# Designing an antibody Fv against a bacterial DUF4911 domain-containing protein

The target, a bacterial DUF4911 domain-containing protein: MPINETKIYHIKVIRNDISYLRWTIESYDGMAVVSTLDPKAALLEIKVAAGCENIFINLIRSLIQHEHIQIDLGCNIL

The starting Fv, its heavy (HC) and light (LC) chains each numbered sequentially: VH: EVKLLESGPGLVAPSESLSITCTISGFDAEFAILSWIRQPPGKGLEWLGVIKFAKKTNFNSLFKSRLSITRDNSKSQVFLEMDSLQTDDTAMYYCAKITRNFDFAYWGQGTSVTVSS VL: EIVMTQSPKFMSTSIGDRVNITCKATQNVGNRVTWYQQKPGQSPQALIFLVSQRATGVPARFTGSGSGTDFTLTINNVKSEDLADYFCLQAVFFVSTFGSGTKLEIK

Modelled complex:
Amino acid sequence: MPINETKIYHIKVIRNDISYLRWTIESYDGMAVVSTLDPKAALLEIKVAAGCENIFINLIRSLIQHEHIQIDLGCNIL
Amino acid sequence: EVKLLESGPGLVAPSESLSITCTISGFDAEFAILSWIRQPPGKGLEWLGVIKFAKKTNFNSLFKSRLSITRDNSKSQVFLEMDSLQTDDTAMYYCAKITRNFDFAYWGQGTSVTVSS
Amino acid sequence: EIVMTQSPKFMSTSIGDRVNITCKATQNVGNRVTWYQQKPGQSPQALIFLVSQRATGVPARFTGSGSGTDFTLTINNVKSEDLADYFCLQAVFFVSTFGSGTKLEIK
């Protein structure tokens, strides 16, 4: 497998925003894989491909700053 | 403040093509998700399609064969192209920005397009 | 394909009245329903999103209710400035569908 240095983010959001986050992240072919870890807590796991971290972080920043979406990134980078 | 402004040709002959530009200000164009919506005179709203990040698009199946939506983020512009216009394509054409709820909170003022000989 | 059936198509009412406008979806759309007001000569503007949440600046006399497939916009104490077309929107993911619209006239 050529994928080395995949970065994993655990993100907590409001349940209503799960589908929008998945939809926006999936707009970028090959950037990331989104999985719902806990649908009640709206906890998501996002596996970001190597080289895509800056695009992913900039997207998250835009969602927080310009669309006012509550996103808790935590410190759970695996 | 997010603003959207449509600019189009006004009058188009039947069978010709339509090109409309939506100019975005007050928002980072790279992360804007825009839809095109039209409204024939005296009628309801028709969703035409959406352009997302990375130039991904989805279209209303009724119009898919005639539509193209593209973007130039360096100019903060999104473009609607529609081929083979007929008189029933006469409408007000709007661009609108999608929000977290998949609805449209920001609309342009619209640009009127008349298809007539 | 989700169809939004909106009624009534046309309503004439008096200042101070209460008005109900309904939308029925052909499938469950959860809470992804938005109501728009379009005053003459203007682009549509959001009134209520997520079924019942008023957009910024929208008077409390506008309320929304419903769930699943049946949704209602209620205008209490109608005022002259409420002369407009009203549209519901279902927005489940990437294909949006508007209701056919309701024209509200004030006597």

All structures and binding effects described here are computed, and none has been measured.

## Around target W23 and the neighboring helix

The first variant, LC F94->P, ranks about level with the starting design. The phenylalanine packs against target W23, whereas the proline makes no lasting contact, and LC N31 and LC R32 lose their hydrogen bonds to target N16. However, LC F93 now meets W23 and HC D28 gains hydrogen bonds to target S62 and H66, which may compensate. The starting design remains the current lead.

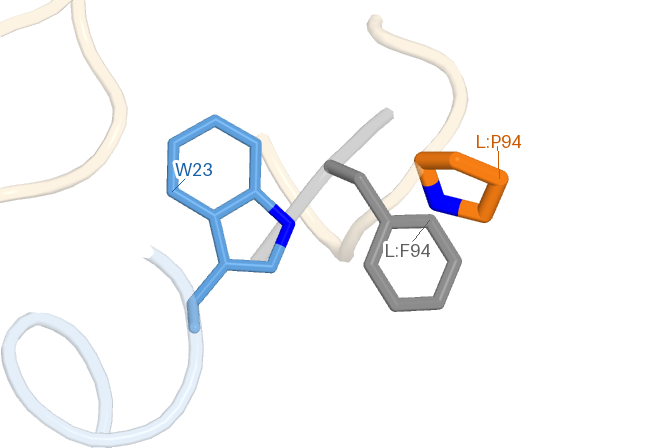
LC F94->P beside target W23, with the old side chain in gray, the new one in orange and target residues in blue. Each close-up shows one of several predicted models, with close polar atoms joined by dashes; the text counts only contacts that most of the models share.

With HC F102->Y and LC R32->G together, computed binding goes down. In the current lead, HC F102 lies against target S19, Y20 and W23, while LC R32 hydrogen-bonds to S19 and the backbone of N16. Glycine removes that polar side chain, and tyrosine brings a hydroxyl into a largely aromatic patch. Either could be costly, but the variant has no reliable pose to show which.

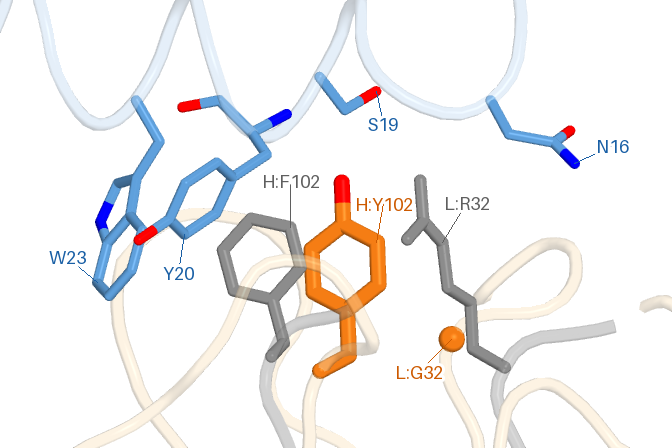
HC F102->Y and LC R32->G with target N16, S19, Y20 and W23.

Pairing HC F31->T with HC R100->W makes the Fv far less likely to bind, by the model. HC F31 normally covers target N58, L59 and S62. HC R100 forms a salt bridge with target D17, packs along Y20 and I69, and hydrogen-bonds to the backbone of H68. The model cannot place this variant with confidence, but threonine offers much less surface than phenylalanine, and tryptophan cannot supply arginine's charge.

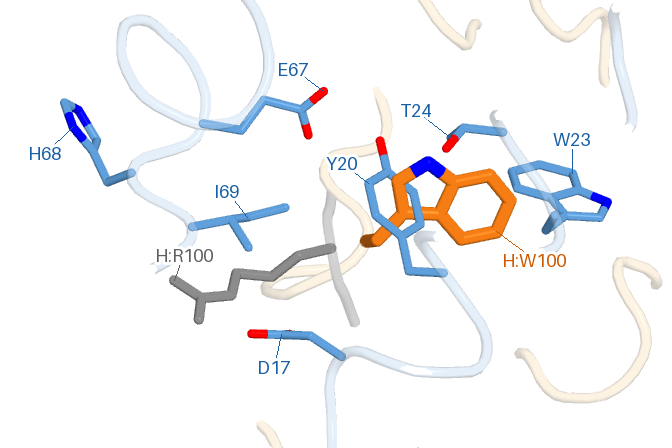
HC R100->W among target D17, Y20, W23, T24, E67, H68 and I69, with the variant laid onto the earlier design's pose.

HC F53->L, on its own, scores far above the starting design. The phenylalanine touches target T24, S27, Y28 and L59, and the leucine keeps all but T24. Nearby, HC K52 shifts from target W23 to S27, LC F94 also reaches S27, and HC D28 hydrogen-bonds to S62. The salt bridge from HC K56 to target D29 goes, as does the bond from LC N31 to N16.

These exchanges do not obviously account for so large a gain. My inference is that a smaller, branched hydrophobe fits this spot more comfortably than a rigid ring. This variant becomes the current lead.

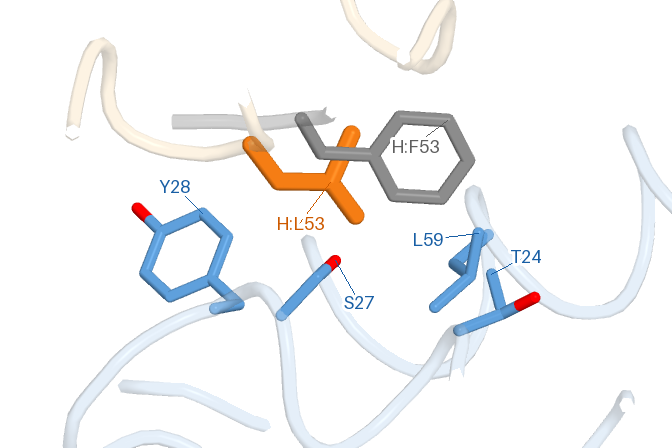
HC F53->L against target T24, S27, Y28 and L59.

## The rim at target H66 and the edge of W23

The combination of HC F27->K and LC R32->T is predicted to be harmless, though no improvement. HC F27 rests on target H66 and E67, and the lysine keeps only H66, with no salt bridge to the glutamate. LC R32 only grazes target S19 and W23 in the current lead, and the threonine settles against W23. HC D28 gains contact with H66, while HC I33 and HC I98 come away from W23. Both substituted positions seem to have some latitude, but neither change is kept.

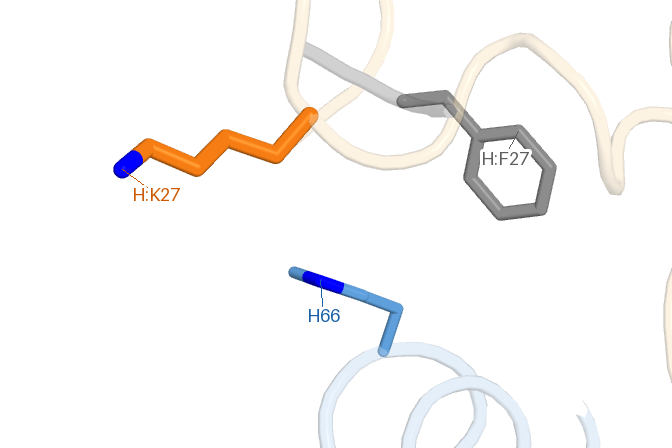
HC F27->K at target H66, with the old binder laid onto the new pose.

Computed binding hardly moves when HC I98->V is combined with LC F94->P. The shorter valine leaves target W23 and only brushes Y20 and E67, while the proline gives up the phenylalanine's contacts with W23 and S27. Perhaps in compensation, HC K52 returns to W23, and HC K56 regains its salt bridge to target D29 along with a hydrogen bond to the S27 backbone. The current lead is unchanged.

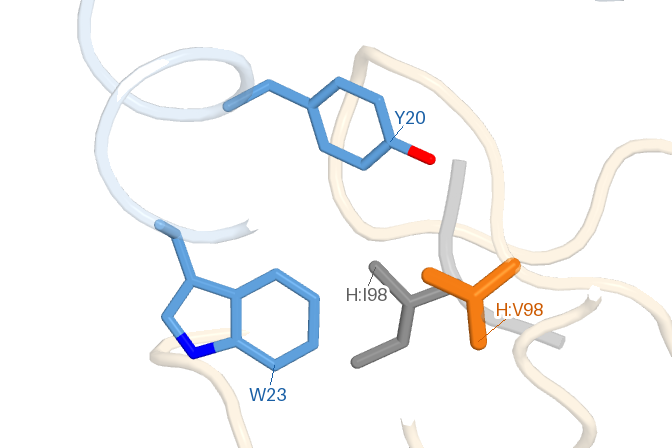
HC I98->V near target Y20 and W23.

A variant carrying HC D28->P and LC F94->P ranks higher than the current lead. At HC 28, a hydrogen bond to target S62 is traded for proline packing against H66. LC P94 again has no stable contact, and HC K52 and HC K56 rearrange as in the previous variant.

Since LC F94->P has appeared in variants with no net effect, HC P28 is the likelier source of the gain, although it is not tested alone. Its ring may stiffen the loop while giving the histidine a nonpolar surface to lean on. Both prolines are carried forward in the new current lead.

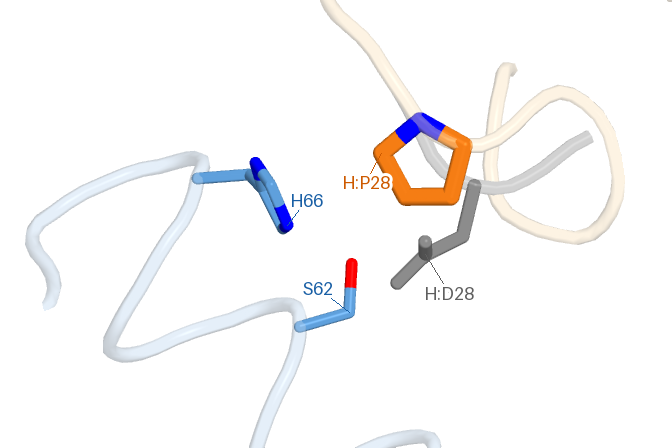
HC D28->P beside target S62 and H66.

## HC R100 and the site between target D17 and I69

HC K52->Y with HC R100->G scores below the current lead. The lysine packs on target W23, but the tyrosine only skims W23 and S27. Glycine gives up the arginine's salt bridge to target D17, its packing on Y20 and I69, and its hydrogen bonds to the E67 and H68 backbone, leaving faint contact with Y20 and E67. HC F102 also loses W23, and HC K56 loses S27 and D29. Removing the arginine looks the larger injury, though the two effects cannot be separated.

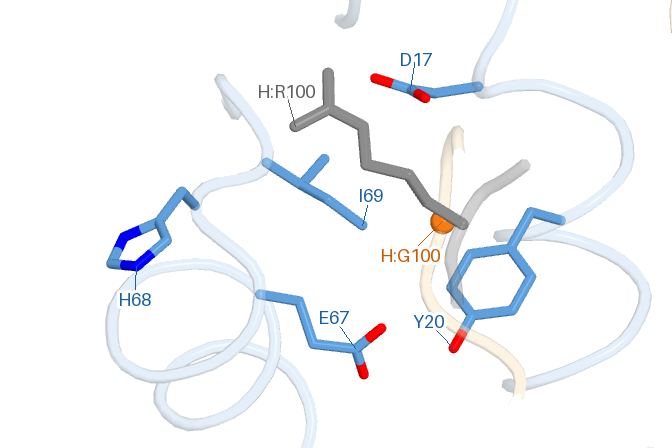
HC R100->G with target D17, Y20, E67, H68 and I69.

Computed binding falls steeply with the double substitution HC R100->Y and HC F102->Y. Both original residues pack on target Y20, with the arginine also tied to D17 and the phenylalanine to S19 and W23. No trustworthy pose emerges. Tyrosine offers bulk at HC 100, but presumably cannot replace a positive group that serves both an aspartate and the target's backbone.

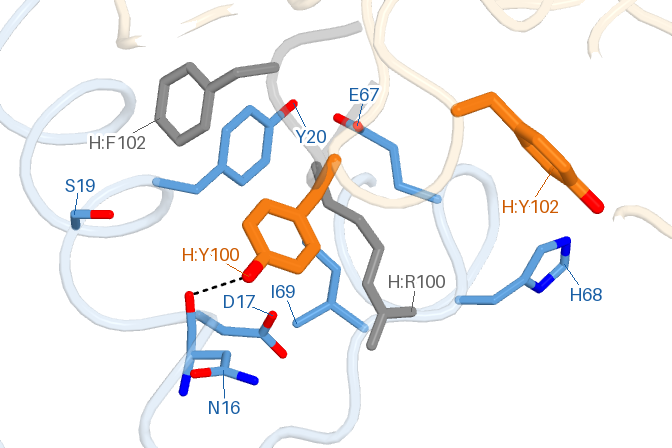
HC R100->Y and HC F102->Y near target N16, D17, S19, Y20, E67, H68 and I69.

When HC R100->Y is paired instead with HC F31->T, the variant ranks far lower than the current lead. HC F102 is intact this time, yet the pose is again uncertain. The substitutions remove both the salt bridge to target D17 and the ring that covers N58, L59 and S62, so they probably weaken separate anchors at once.

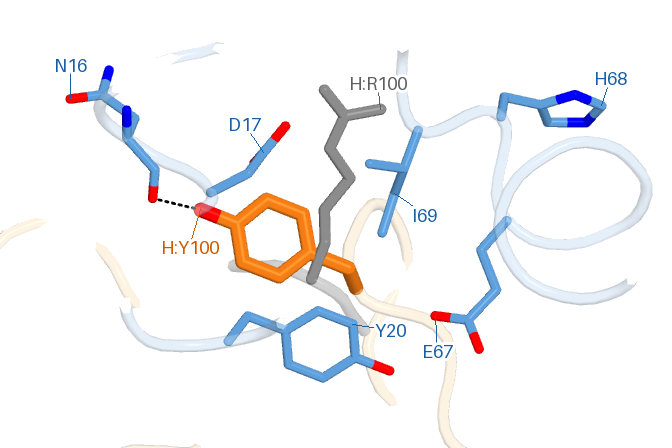
HC R100->Y with target N16, D17, Y20, E67, H68 and I69.

## HC F31 and the helix bearing target N58, L59 and S62

Together, HC P28->R and HC F31->I are predicted to be very harmful. The arginine keeps the proline's contact with target H66 and adds a hydrogen bond to S62. The isoleucine touches S62 and H66, but misses N58 and L59, which the phenylalanine covers. HC I33 picks up target Y20. The new contacts evidently do not offset what is lost, which may be the ring's reach along the helix, the proline's rigidity, or both.

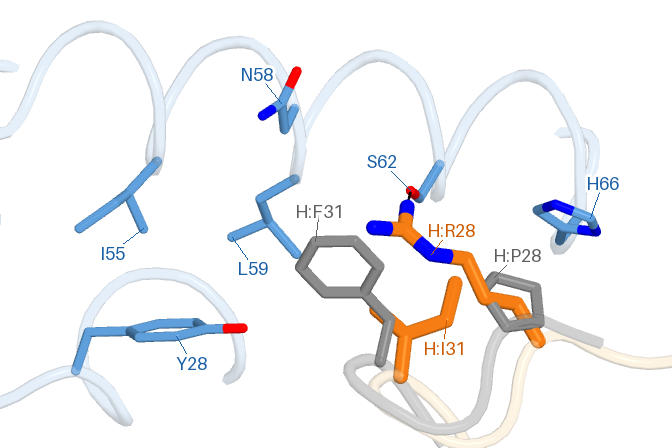
HC P28->R and HC F31->I with target Y28, I55, N58, L59, S62 and H66.

The model finds binding much less likely with HC F31->L and HC L53->E. HC L31 keeps target N58 and meets Y28 through packing and a backbone hydrogen bond, but leaves L59 and S62. HC L53 lies on target T24, Y28 and L59 in the current lead, and the glutamate retains only Y28. HC F27 and HC P28 move onto S62, while HC K52 loses W23.

Neither substituted residue now covers target L59. Lost hydrophobic packing and a charge placed beside a nonpolar patch are both plausible causes.

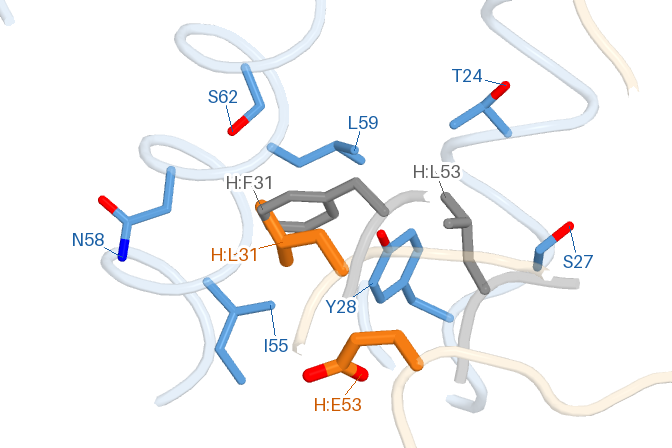
HC F31->L and HC L53->E among target T24, S27, Y28, I55, N58, L59 and S62.

## The flanks of target Y20 and the T24 patch

HC F27->D plus HC R100->V scores far below the current lead. The aspartate replaces a ring resting on target H66 and E67, and could repel that glutamate. Valine is too short and too nonpolar to reproduce the arginine's links to target D17 and the E67 and H68 backbone. With no dependable pose, these remain chemical inferences.

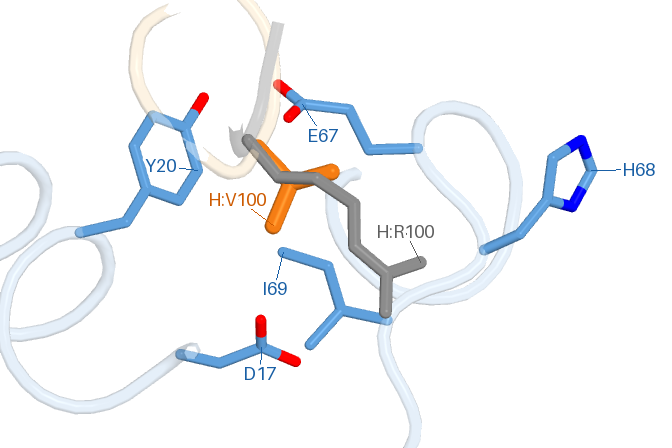
HC R100->V with target D17, Y20, E67, H68 and I69.

Introducing HC P28->L and HC F102->I sends computed binding sharply down. The proline sits against target H66, and the phenylalanine against S19, Y20 and W23. The new contacts cannot be modelled reliably. Both replacements are hydrophobic, so shape may be what matters: leucine does not constrain the loop as proline does, and isoleucine has no flat face to offer the target's aromatics.

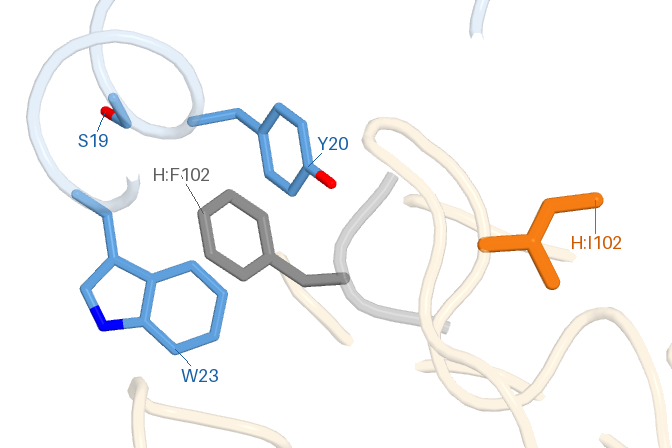
HC F102->I at target S19, Y20 and W23, with the variant laid onto the earlier design's pose.

The single substitution HC L53->Y ranks lower than the current lead. Tyrosine touches the same target residues as leucine, T24, Y28 and L59, and HC K56 loses its hydrogen bond to the S27 backbone. The contacts explain little here. Still, leucine now outranks both phenylalanine and tyrosine in direct comparisons, which suggests that an aromatic ring is an awkward fit.

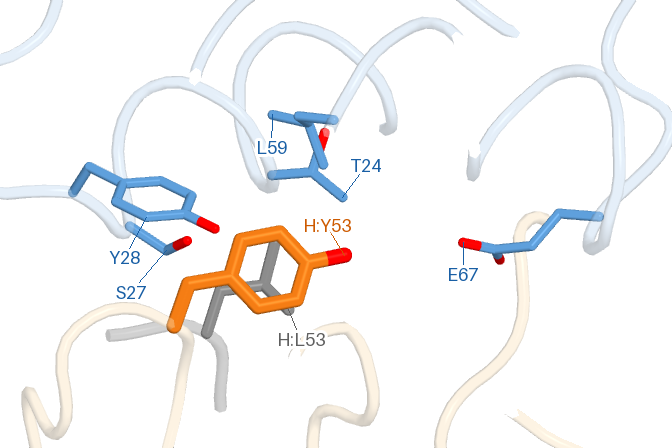
HC L53->Y with target T24, S27, Y28, L59 and E67.

HC I33->H together with HC I98->V is predicted to be helpful. HC I33 touches only target W23, whereas the histidine packs against Y20, W23 and T24 and hydrogen-bonds to T24. HC V98 keeps the isoleucine's contact with W23. HC L53 gains a backbone hydrogen bond to target S27, and HC K56 moves its hydrogen bond from the backbone of S27 to that of E26.

Histidine seems well suited here, with a ring for the aromatics and a polar nitrogen for the threonine. The valine may help by making room, and no variant tests the histidine alone. Both substitutions are kept.

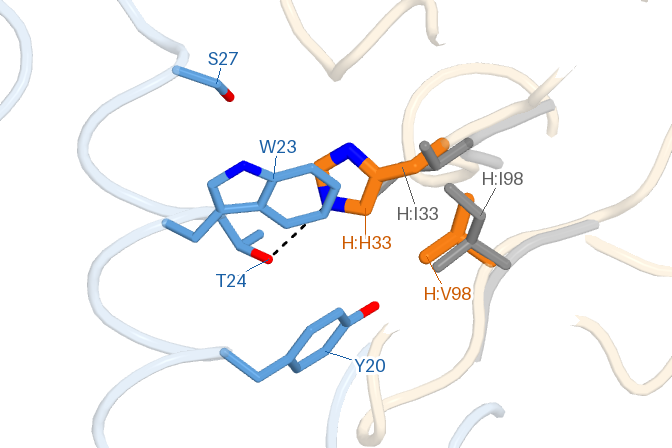
HC I33->H and HC I98->V against target Y20, W23, T24 and S27.

## What the target wants from a binder

That last variant is the best overall, ranking far above the start with a confidently predicted interface. It carries HC D28->P, HC I33->H, HC F53->L, HC I98->V and LC F94->P.

Its sequence is: VH: EVKLLESGPGLVAPSESLSITCTISGFPAEFAHLSWIRQPPGKGLEWLGVIKLAKKTNFNSLFKSRLSITRDNSKSQVFLEMDSLQTDDTAMYYCAKVTRNFDFAYWGQGTSVTVSS VL: EIVMTQSPKFMSTSIGDRVNITCKATQNVGNRVTWYQQKPGQSPQALIFLVSQRATGVPARFTGSGSGTDFTLTINNVKSEDLADYFCLQAVFPVSTFGSGTKLEIK

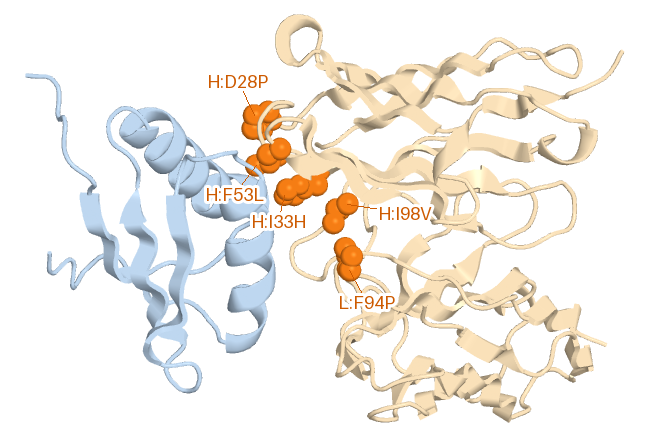
The final complex, with the target in pale blue, the binder in pale orange and the side chains that differ from the start as orange spheres.

The predictions favor an interface carried mainly by the heavy chain and centered on target Y20 and W23. They favor phenylalanine at HC 102 against those aromatics, arginine at HC 100 to reach target D17 and the E67 and H68 backbone, and phenylalanine at HC 31 across I55, N58, L59 and S62. Every variant that replaces one of these ranks lower, although each also carries a second substitution.

The clearest single preference is for leucine at HC 53, beside target T24 and Y28. The model also favors histidine at HC 33 in company with valine at HC 98, and proline at HC 28 against target H66. HC K56 and HC K97 complete the final interface with salt bridges to target D29 and E67, while LC 94 appears not to need a contact of its own.

The changes to avoid, by these predictions, are an aromatic ring at HC 53, an uncharged residue at HC 100, a smaller side chain at HC 31 and a departure from phenylalanine at HC 102. Acidic residues at HC 27 or HC 53 are also suspect, though they appear only in paired substitutions.